The target is a transposase IS200-like domain-containing protein from Gammaproteobacteria.

Target sequence: MVRYRRDYSPGASYFFTLILLDRQSNYLTKYINHLSNAFRTVRAKANFTTHAIVVLPDHIHCIWQLPFDDSEYSKRIRLIKTYFTQSLLKLNIPLKKNNRGNVNLWQNRFWEHRIRDDGDLQTHVDYIHYNPVKHGYVKSPIEWPYSTIHRFIKNGVIDDTWGASN

Starting minibinder sequence: MNLNHPLIRYPIALDDVSRLLHHLEKIKEEYPTPEVRRAIREAKKLEREIHRSFRRETDRLYGKRDRQ

In silico complex, binder last:
Amino acid sequence: MVRYRRDYSPGASYFFTLILLDRQSNYLTKYINHLSNAFRTVRAKANFTTHAIVVLPDHIHCIWQLPFDDSEYSKRIRLIKTYFTQSLLKLNIPLKKNNRGNVNLWQNRFWEHRIRDDGDLQTHVDYIHYNPVKHGYVKSPIEWPYSTIHRFIKNGVIDDTWGASN
Amino acid sequence: MNLNHPLIRYPIALDDVSRLLHHLEKIKEEYPTPEVRRAIREAKKLEREIHRSFRRETDRLYGKRDRQ
């Protein structure tokens, strides 16, 4: 099989944005445990490492590192979307359907950016962790629970005042 | 955090256009006119153009640095 991207590697990293269709919804944070389970399920089937992630009510930003010589990020994302949607359906959450009768929870397209160097990585990690402040949900990044910033602080990578005014 | 950084301002713009599309789709649910449908098509075209510009800017800024 010839892959569409020749042997990226080893260990290519990508920044992704996944977005719900309803930009006023809060399903991702309200059902964060089901979302986390969808990520774990897909990771068990098709490994990847999450370097940084933030979950907003209606969208996700994350950075993944894929295994050597593996470029199947689209399949992993599709499965995450599918498992999360199925979890909400099992809870009898009323979800809109399209004209073909399929559940219409997610935007079909996701956005991806291959991380090119350490500066690019740092820039996108900072954007991920600052994103809840940018959107006005909180005044300081540490106030947002659904973020890897707490791990970065615990591991001493940044201090707990990062991204705050003053 | 520099929100005007070249590689951050494009993701911001993509989010803004995505929200514009959401509102246009809500308008279409009540007022499904040809004008609203055209506005949606043009916003989708803009979204793709912003994404292409993001990729071009990434390649311009970092392509050569990866070959060190």
């Amino acid at each position: 099989m010839v892959r569409y991207r020749r042997d990226y590697s080893p260990g290519a990293s990508y920044f992704f944005t996944l977005i719900l269709l309803d930009r006023q919804s809060n399903y991702l944070t309200k059902y964060i445990n089901h979302l986390s389970n969808a990520f774990r399920t897909v990771r068990a089937k098709a490994n990847f490492t999450t370097h940084a992630i933030v979950v907003l009510p209606d969208h996700i930003h994350c950075i993944w590192q894929l295994p050597f010589d593996d470029s199947e990020y689209s399949k992993r994302i599709r499965l995450i979307k599918t498992y999360f949607t199925q979890s909400l359906l099992k809870l009898n959450i009323p979800l809109k359907k399209n004209n073909r009768g399929n559940v219409n929870l997610w935007q079909n397209r996701f956005w991806e950016h291959r991380i090119r160097d350490d500066g690019d990585l740092q820039t996108h990690v900072d954007y991920i962790h600052y994103n809840p402040v940018k959107h006005g949900y909180v005044k300081s990044p540490i106030e947002w629970p659904y973020s890897t910033i707490h791990r970065f602080i615990k591991n001493g990578v940044i201090d707990d005042t990062w991204g705050a005014s003053n | 955090m520099n929100l005007n950084h070249p590689l951050i301002r494009y993701p911001i713009a993509l989010d803004d256009v995505s929200r514009l599309l959401h509102h246009l789709e809500k308008i279409k649910e009540e007022y499904p006119t040809p004008e609203v449908r055209r506005a949606i098509r043009e916003a989708k075209k803009l979204e793709r153009e912003i994404h292409r510009s993001f990729r071009r800017e990434t390649d311009r800024l970092y392509g050569k640095r990866d070959r060190q």

All structures and binding outcomes described here were predicted by computation, and none was measured in an assay.

## Trial 1: Tyr62→His

Tyr62, in the binder's second helix, lay against target Arg116, Asp117 and Asp120. The Tyr62→His variant was predicted to be a much weaker binder than the running best, here the starting design, and was dropped. Histidine still reached Arg116 and Asp120 but lost Asp117, suggesting that its smaller ring covered too little of this charged patch.

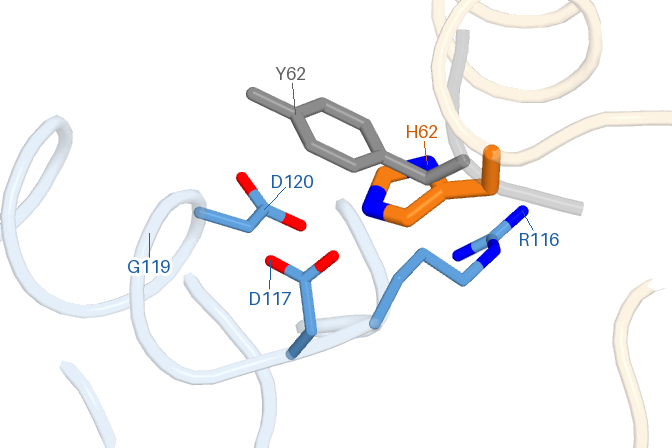
Tyr62→His, with the old side chain in gray, the new one in orange, and target Arg116, Asp117, Gly119 and Asp120 in blue. Throughout, dashed lines are the polar contacts of just the one model drawn; the text follows the consensus of the predictions, so the two can differ.

## Trial 2: Thr58→Val

One turn earlier in that helix, binder Thr58 hydrogen-bonded to target His113 and rested against both His113 and Arg116. Judged against the running best, the Thr58→Val variant's modelled hold on the target was firmer, and the change was carried forward.

Valine, which has a methyl in place of threonine's hydroxyl, kept only the packing against His113. Binder Asp59 also lost its salt bridge to target Arg116, and binder Arg67 came near that same positive residue. These contacts did not explain the gain, although a nonpolar group may have suited the histidine ring better than a hydroxyl that had to shed water.

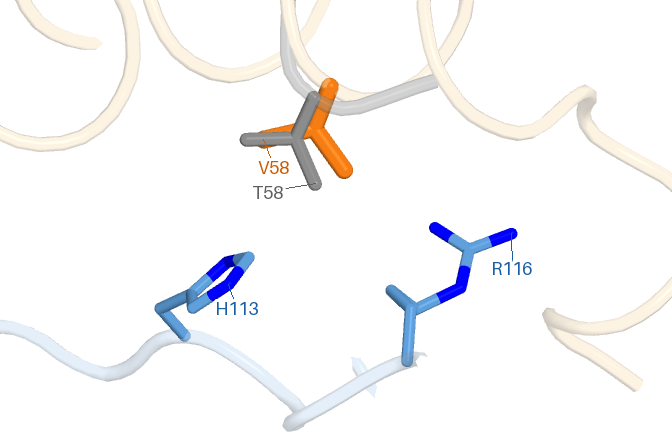
Thr58→Val, with target His113 and Arg116.

## Trial 3: Leu7→Ile

Leu7, in the binder's first helix, touched target His124. The sequence containing Leu7→Ile was predicted to bind far more loosely, so leucine stayed. Isoleucine still touched His124, and binder Arg67 moved away from target Arg116, neither of which accounted for the loss. Isoleucine branches closer to the backbone, which may have fitted the helix or the target surface less well.

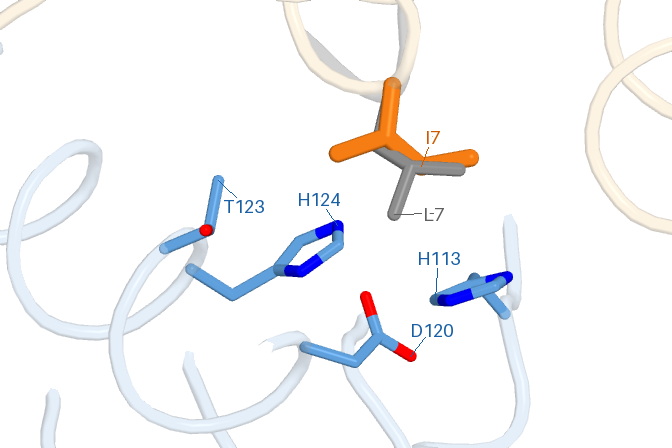
Leu7→Ile, with target His113, Asp120, Thr123 and His124.

## Trial 4: His22→Phe

Binder His22, in the first helix, met a target loop, hydrogen-bonding to the backbone of Leu21 and Arg23 and leaning on Asp22 and Arg23. The predicted effect of His22→Phe was stronger binding, and this variant became the running best.

Phenylalanine gave up the hydrogen bonds but spread across target Asp22, Arg23 and Gln24. Elsewhere, binder Arg67 was no longer close to target Arg116. Broader packing by the larger ring plausibly outweighed hydrogen bonds that water could also supply.

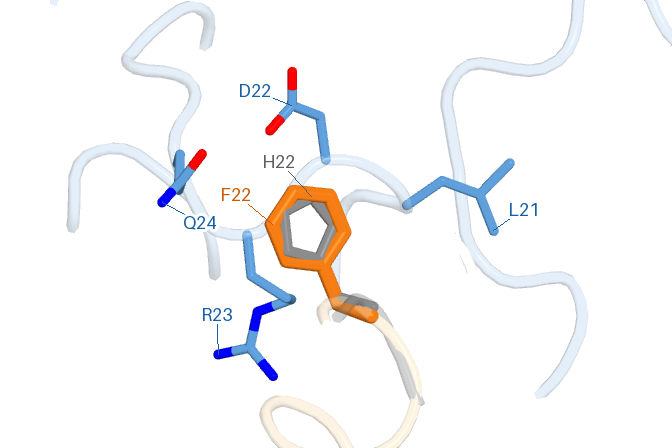
His22→Phe, with target Leu21, Asp22, Arg23 and Gln24.

## Trial 5: Leu7→His

In the new running best, binder Leu7 contacted target Asp120 as well as His124. When Leu7→His was put into the binder, predicted affinity fell sharply, and the change was discarded. Histidine stayed against His124 and hydrogen-bonded to Asp120, while binder Leu3 lost touch with target Lys134 and binder Lys26 lost a hydrogen bond to target Gln24. The new polar contact apparently could not replace leucine's nonpolar fit.

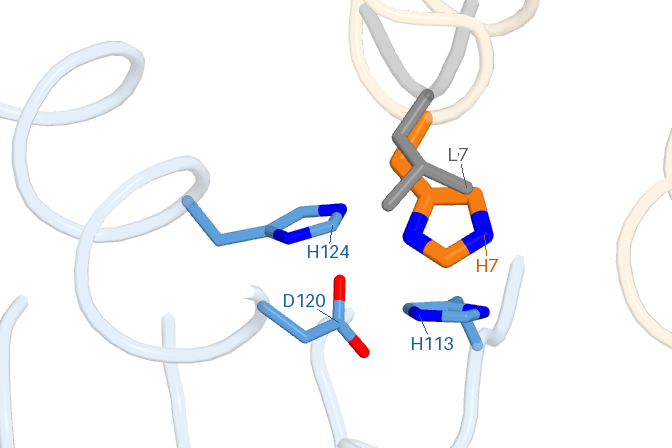
Leu7→His, with target His113, Asp120 and His124.

## Trial 6: Glu47→Arg

Glu47, in the binder's second helix, lay against target Trp111. The Glu47→Arg variant was computed to be a much weaker binder than the running best and was set aside. It could not be placed reliably on the target, so its contacts were unknown. Arginine often stacks well on tryptophan, but here reversing the charge may have brought repulsion from nearby target Arg109.

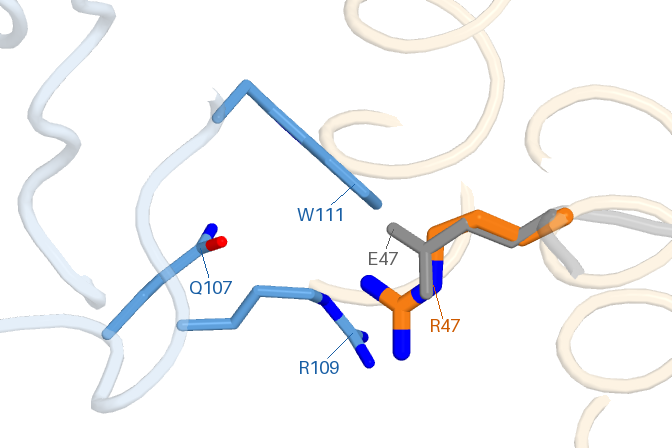
Glu47→Arg, laid onto the earlier design's pose, with target Gln107, Arg109 and Trp111.

## Trial 7: Glu29→Arg

Glu29, in the binder's first helix, formed a salt bridge with Lys96 in a target loop. The Glu29→Arg variant's predicted hold was neither firmer nor looser than that of the running best, which was retained. Arginine put a positive charge beside Lys96, exchanging attraction for repulsion. The bridge therefore seemed to be worth little, as is common when flexible charged side chains are screened by water.

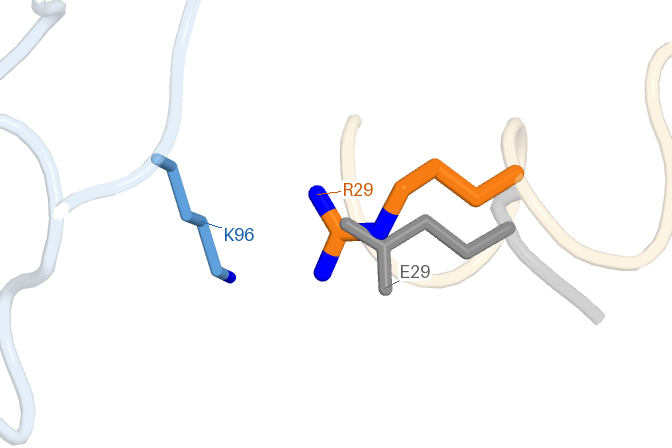
Glu29→Arg, with target Lys96.

## Trial 8: Asp15→Gln

Asp15, midway along the binder's first helix, made a salt bridge with target Arg23. The sequence containing Asp15→Gln bound far more loosely in the prediction and was not kept. No dependable bound structure emerged. Glutamine is both neutral and longer than aspartate, so the lost charge, the extra length or both could have been responsible.

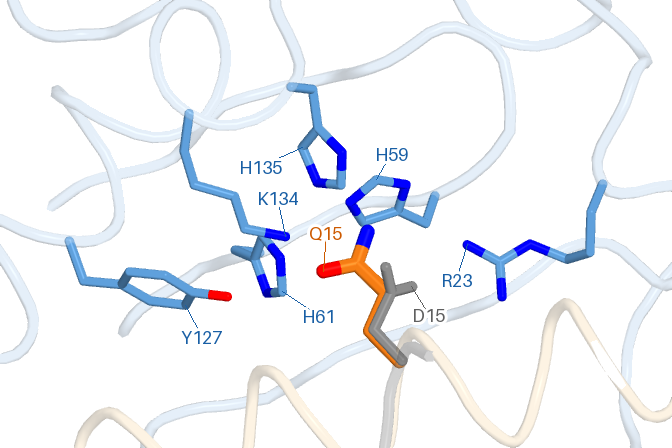
Asp15→Gln, laid onto the earlier design's pose, with target Arg23, His59, His61, Tyr127, Lys134 and His135.

## Trial 9: Leu7→Ile

Leu7→Ile was tried again, now in the binder carrying Phe22, where Leu7 touched target Asp120 and His124. The expected effect was weaker binding, though the drop was smaller than in trial 3, and leucine was retained. Isoleucine kept His124 but exchanged Asp120 for target His113. Since leucine and isoleucine are alike in size and hydrophobicity, shape probably mattered at this position.

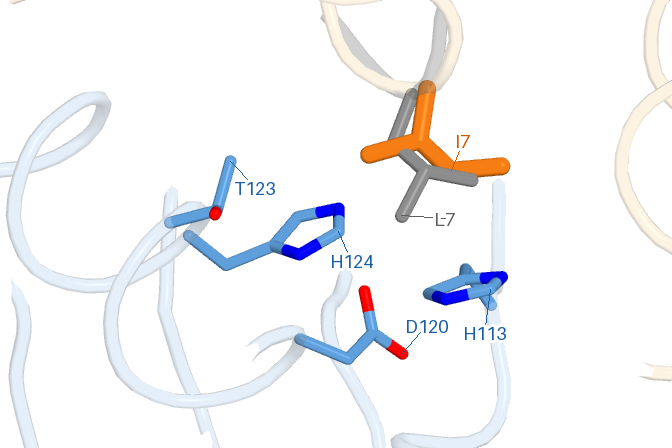
Leu7→Ile, with target His113, Asp120, Thr123 and His124.

## Trial 10: Asp15→Asn

Asp15→Asn replaced the binder's salt-bridge partner for target Arg23 with an amide of almost the same size. With this change, computed affinity fell steeply, and the running best stood. As with glutamine, the bound arrangement was too uncertain to read. Because asparagine preserved the length, the two trials together pointed to the negative charge as the important feature.

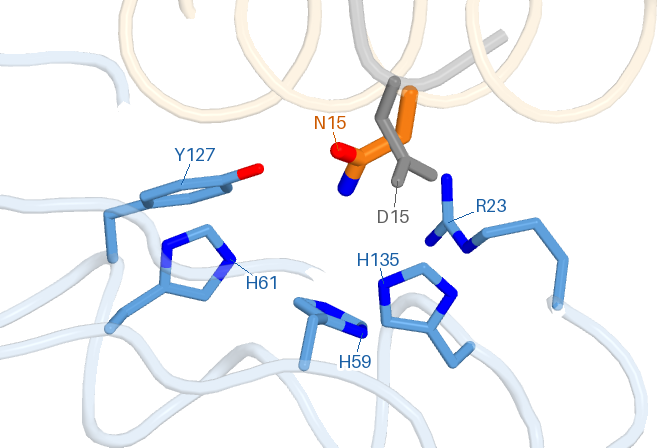
Asp15→Asn, laid onto the earlier design's pose, with target Arg23, His59, His61, Tyr127 and His135.

## Trial 11: Glu47→Lys

Glu47→Lys altered the binder glutamate that rested on target Trp111. This variant was predicted to be a far weaker binder than the running best and was rejected. Its position on the target could not be established. Lysine and arginine differ in shape but share a charge, suggesting that a positive residue was unwelcome here. Without a neutral replacement, that could not be separated from the loss of glutamate itself.

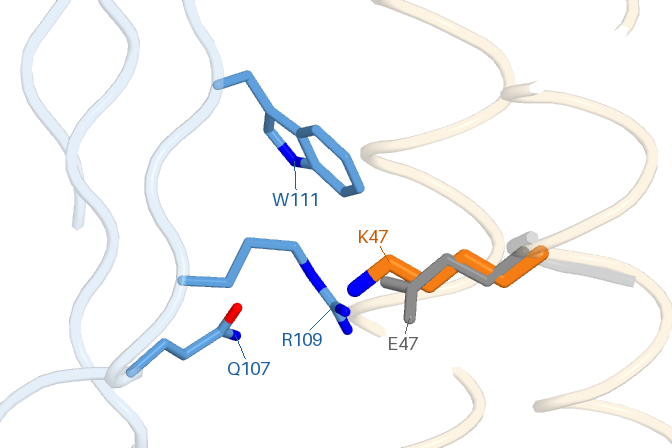
Glu47→Lys, laid onto the earlier design's pose, with target Gln107, Arg109 and Trp111.

## Trial 12: Asp66→Gly

Asp66, in the binder's C-terminal tail, had no consistent contact with the target. Judged against the running best, the Asp66→Gly variant's modelled hold was about the same, and the change was not adopted. Glycine only grazed target Arg116, and binder Arg65 moved away from target Arg114. The aspartate probably had little to contribute to the interface.

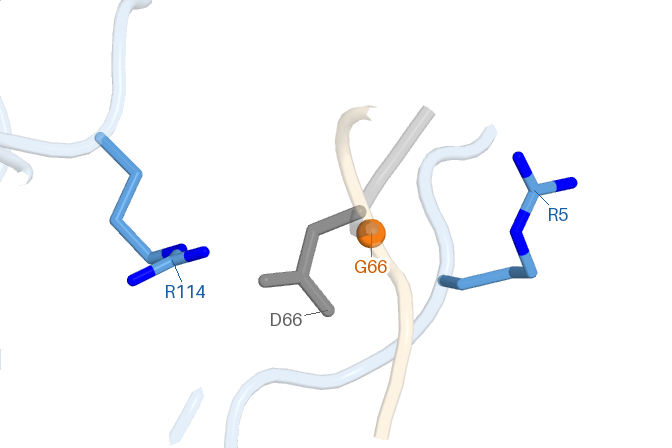
Asp66→Gly, with target Arg5 and Arg114.

## Trial 13: Pro11→His

Pro11, in the binder's first helix, had touched target Tyr127 in the starting design but made no stable contact in the running best. The sequence containing Pro11→His was predicted to bind more tightly and became the running best.

Histidine settled against target Phe15, His124 and Tyr127 and hydrogen-bonded to His124. Binder Met1 also gained contact with target Trp162, while binder Leu3 lost target Lys134. The ring likely filled an aromatic recess that proline had left open. Removing proline, which lacks a backbone amide hydrogen, may also have steadied the helix.

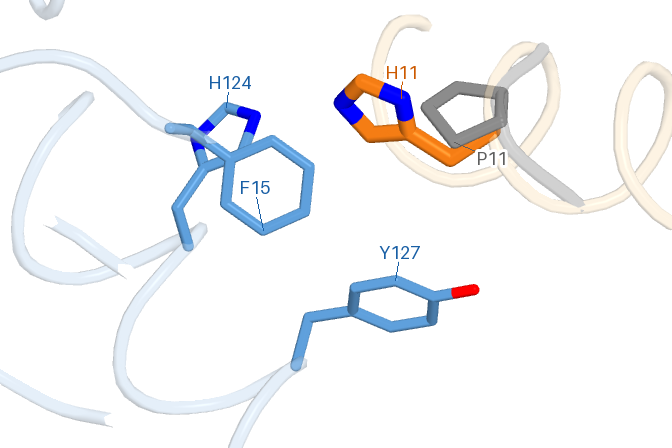
Pro11→His, with target Phe15, His124 and Tyr127.

## Trial 14: Glu29→Lys

Binder Glu29 still formed its salt bridge with target Lys96. The computed effect of Glu29→Lys was that binding became neither stronger nor weaker, so glutamate stayed. The new lysine sat near Lys96 at no evident cost, supporting the inference that this charge pair contributed little.

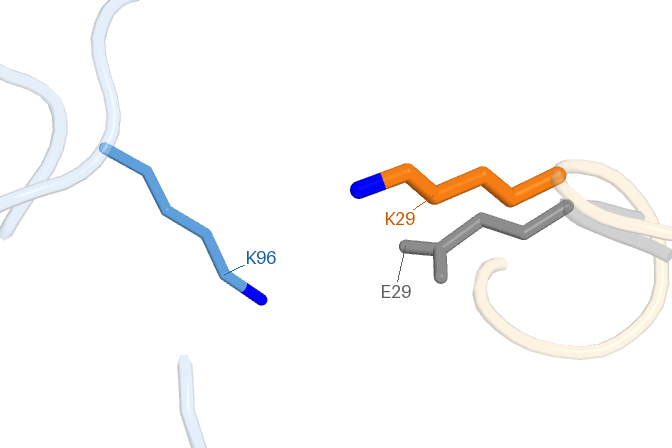
Glu29→Lys, with target Lys96.

## Trial 15: Glu29→Arg

Glu29→Arg replaced the same partner of target Lys96, this time in the binder carrying His11. Predicted affinity held, and the running best was unchanged. Arginine again lay near Lys96, and binder Met1 lost its contact with target Trp162, which suggested that this contact was also dispensable.

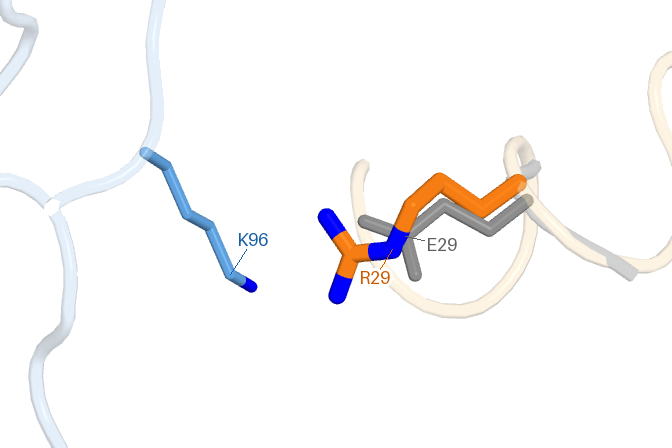
Glu29→Arg, with target Lys96.

## Trial 16: Arg65→Gln

Arg65, in the binder's tail, sat close to another positive residue, target Arg114. The Arg65→Gln variant was essentially no different from the running best in predicted binding and was not carried forward. Glutamine removed the like-charge pairing and just brushed target Asp7, Arg114 and Arg116. A mobile tail can move away from repulsion, so there may have been little to relieve.

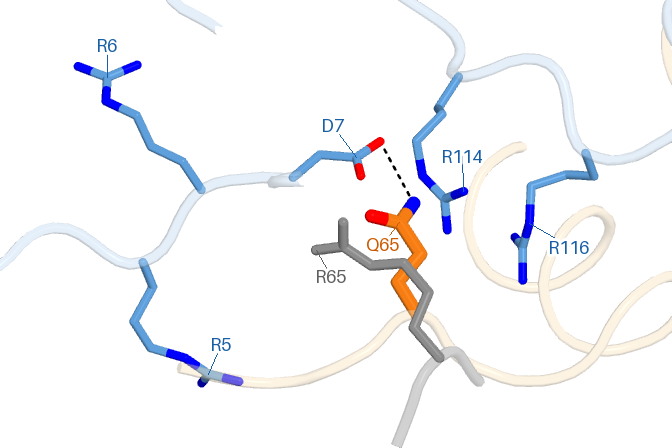
Arg65→Gln, with target Arg5, Arg6, Asp7, Arg114 and Arg116.

## Trial 17: Lys26→Glu

Lys26, in the binder's first helix, placed its positive charge near target Lys96. The Lys26→Glu variant's expected hold was neither firmer nor looser than that of the running best, which remained in place. Glu26 formed a salt bridge with Lys96, but binder Glu29 lost its own. The target lysine seemed simply to have changed partners.

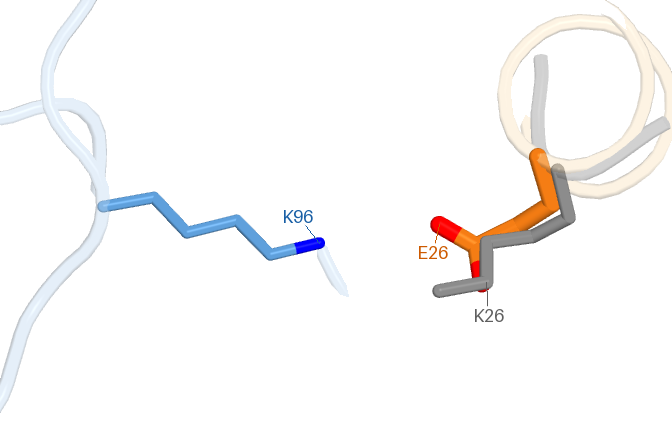
Lys26→Glu, with target Lys96.

## What the target wants from a binder

The best design overall came from trial 13 and carried Thr58→Val + His22→Phe + Pro11→His. It was predicted to bind far more strongly than the starting design, and its interface was modelled with confidence.

Final sequence: MNLNHPLIRYHIALDDVSRLLFHLEKIKEEYPTPEVRRAIREAKKLEREIHRSFRREVDRLYGKRDRQ

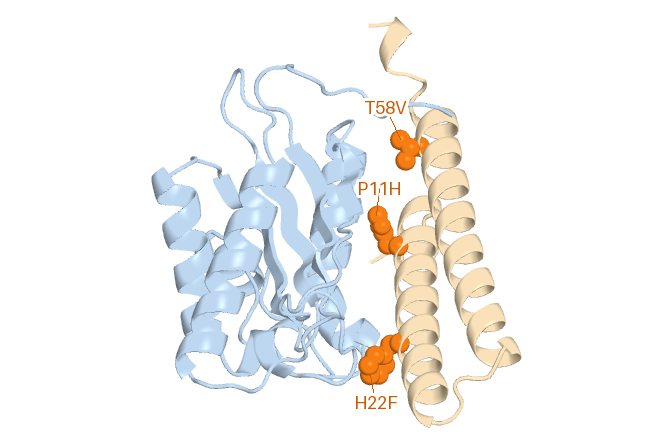
The whole final complex, with the target in pale blue, the binder in pale orange, and the side chains from Thr58→Val + His22→Phe + Pro11→His as orange spheres.

Along the binder's first helix, the predictions favored leucine at position 7 against target His124, and a ring able to hydrogen-bond, histidine, at position 11 among target Phe15, His124 and Tyr127. They also favored negatively charged aspartate at position 15 for target Arg23, and a nonpolar ring, phenylalanine, at position 22 across the target loop from Asp22 to Gln24.

Along the second helix, they favored glutamate at position 47 beside target Trp111, small nonpolar valine at position 58 against target His113, and tyrosine's large ring at position 62 over target Arg116, Asp117 and Asp120. Other contacts, including binder Ile8 and Ile12 with target Tyr127 and binder Phe54 with target His113, were never varied, so their worth remained unknown.

The changes to avoid, by these predictions, were isoleucine or histidine at binder position 7, a neutral amide at 15, a positive residue at 47 and histidine at 62. Rearranging charges near target Lys96 or removing them from the binder's tail made little difference. Overall, the predictions favored well-fitted packing from both helices, with binder Asp15 and Glu47 left in place.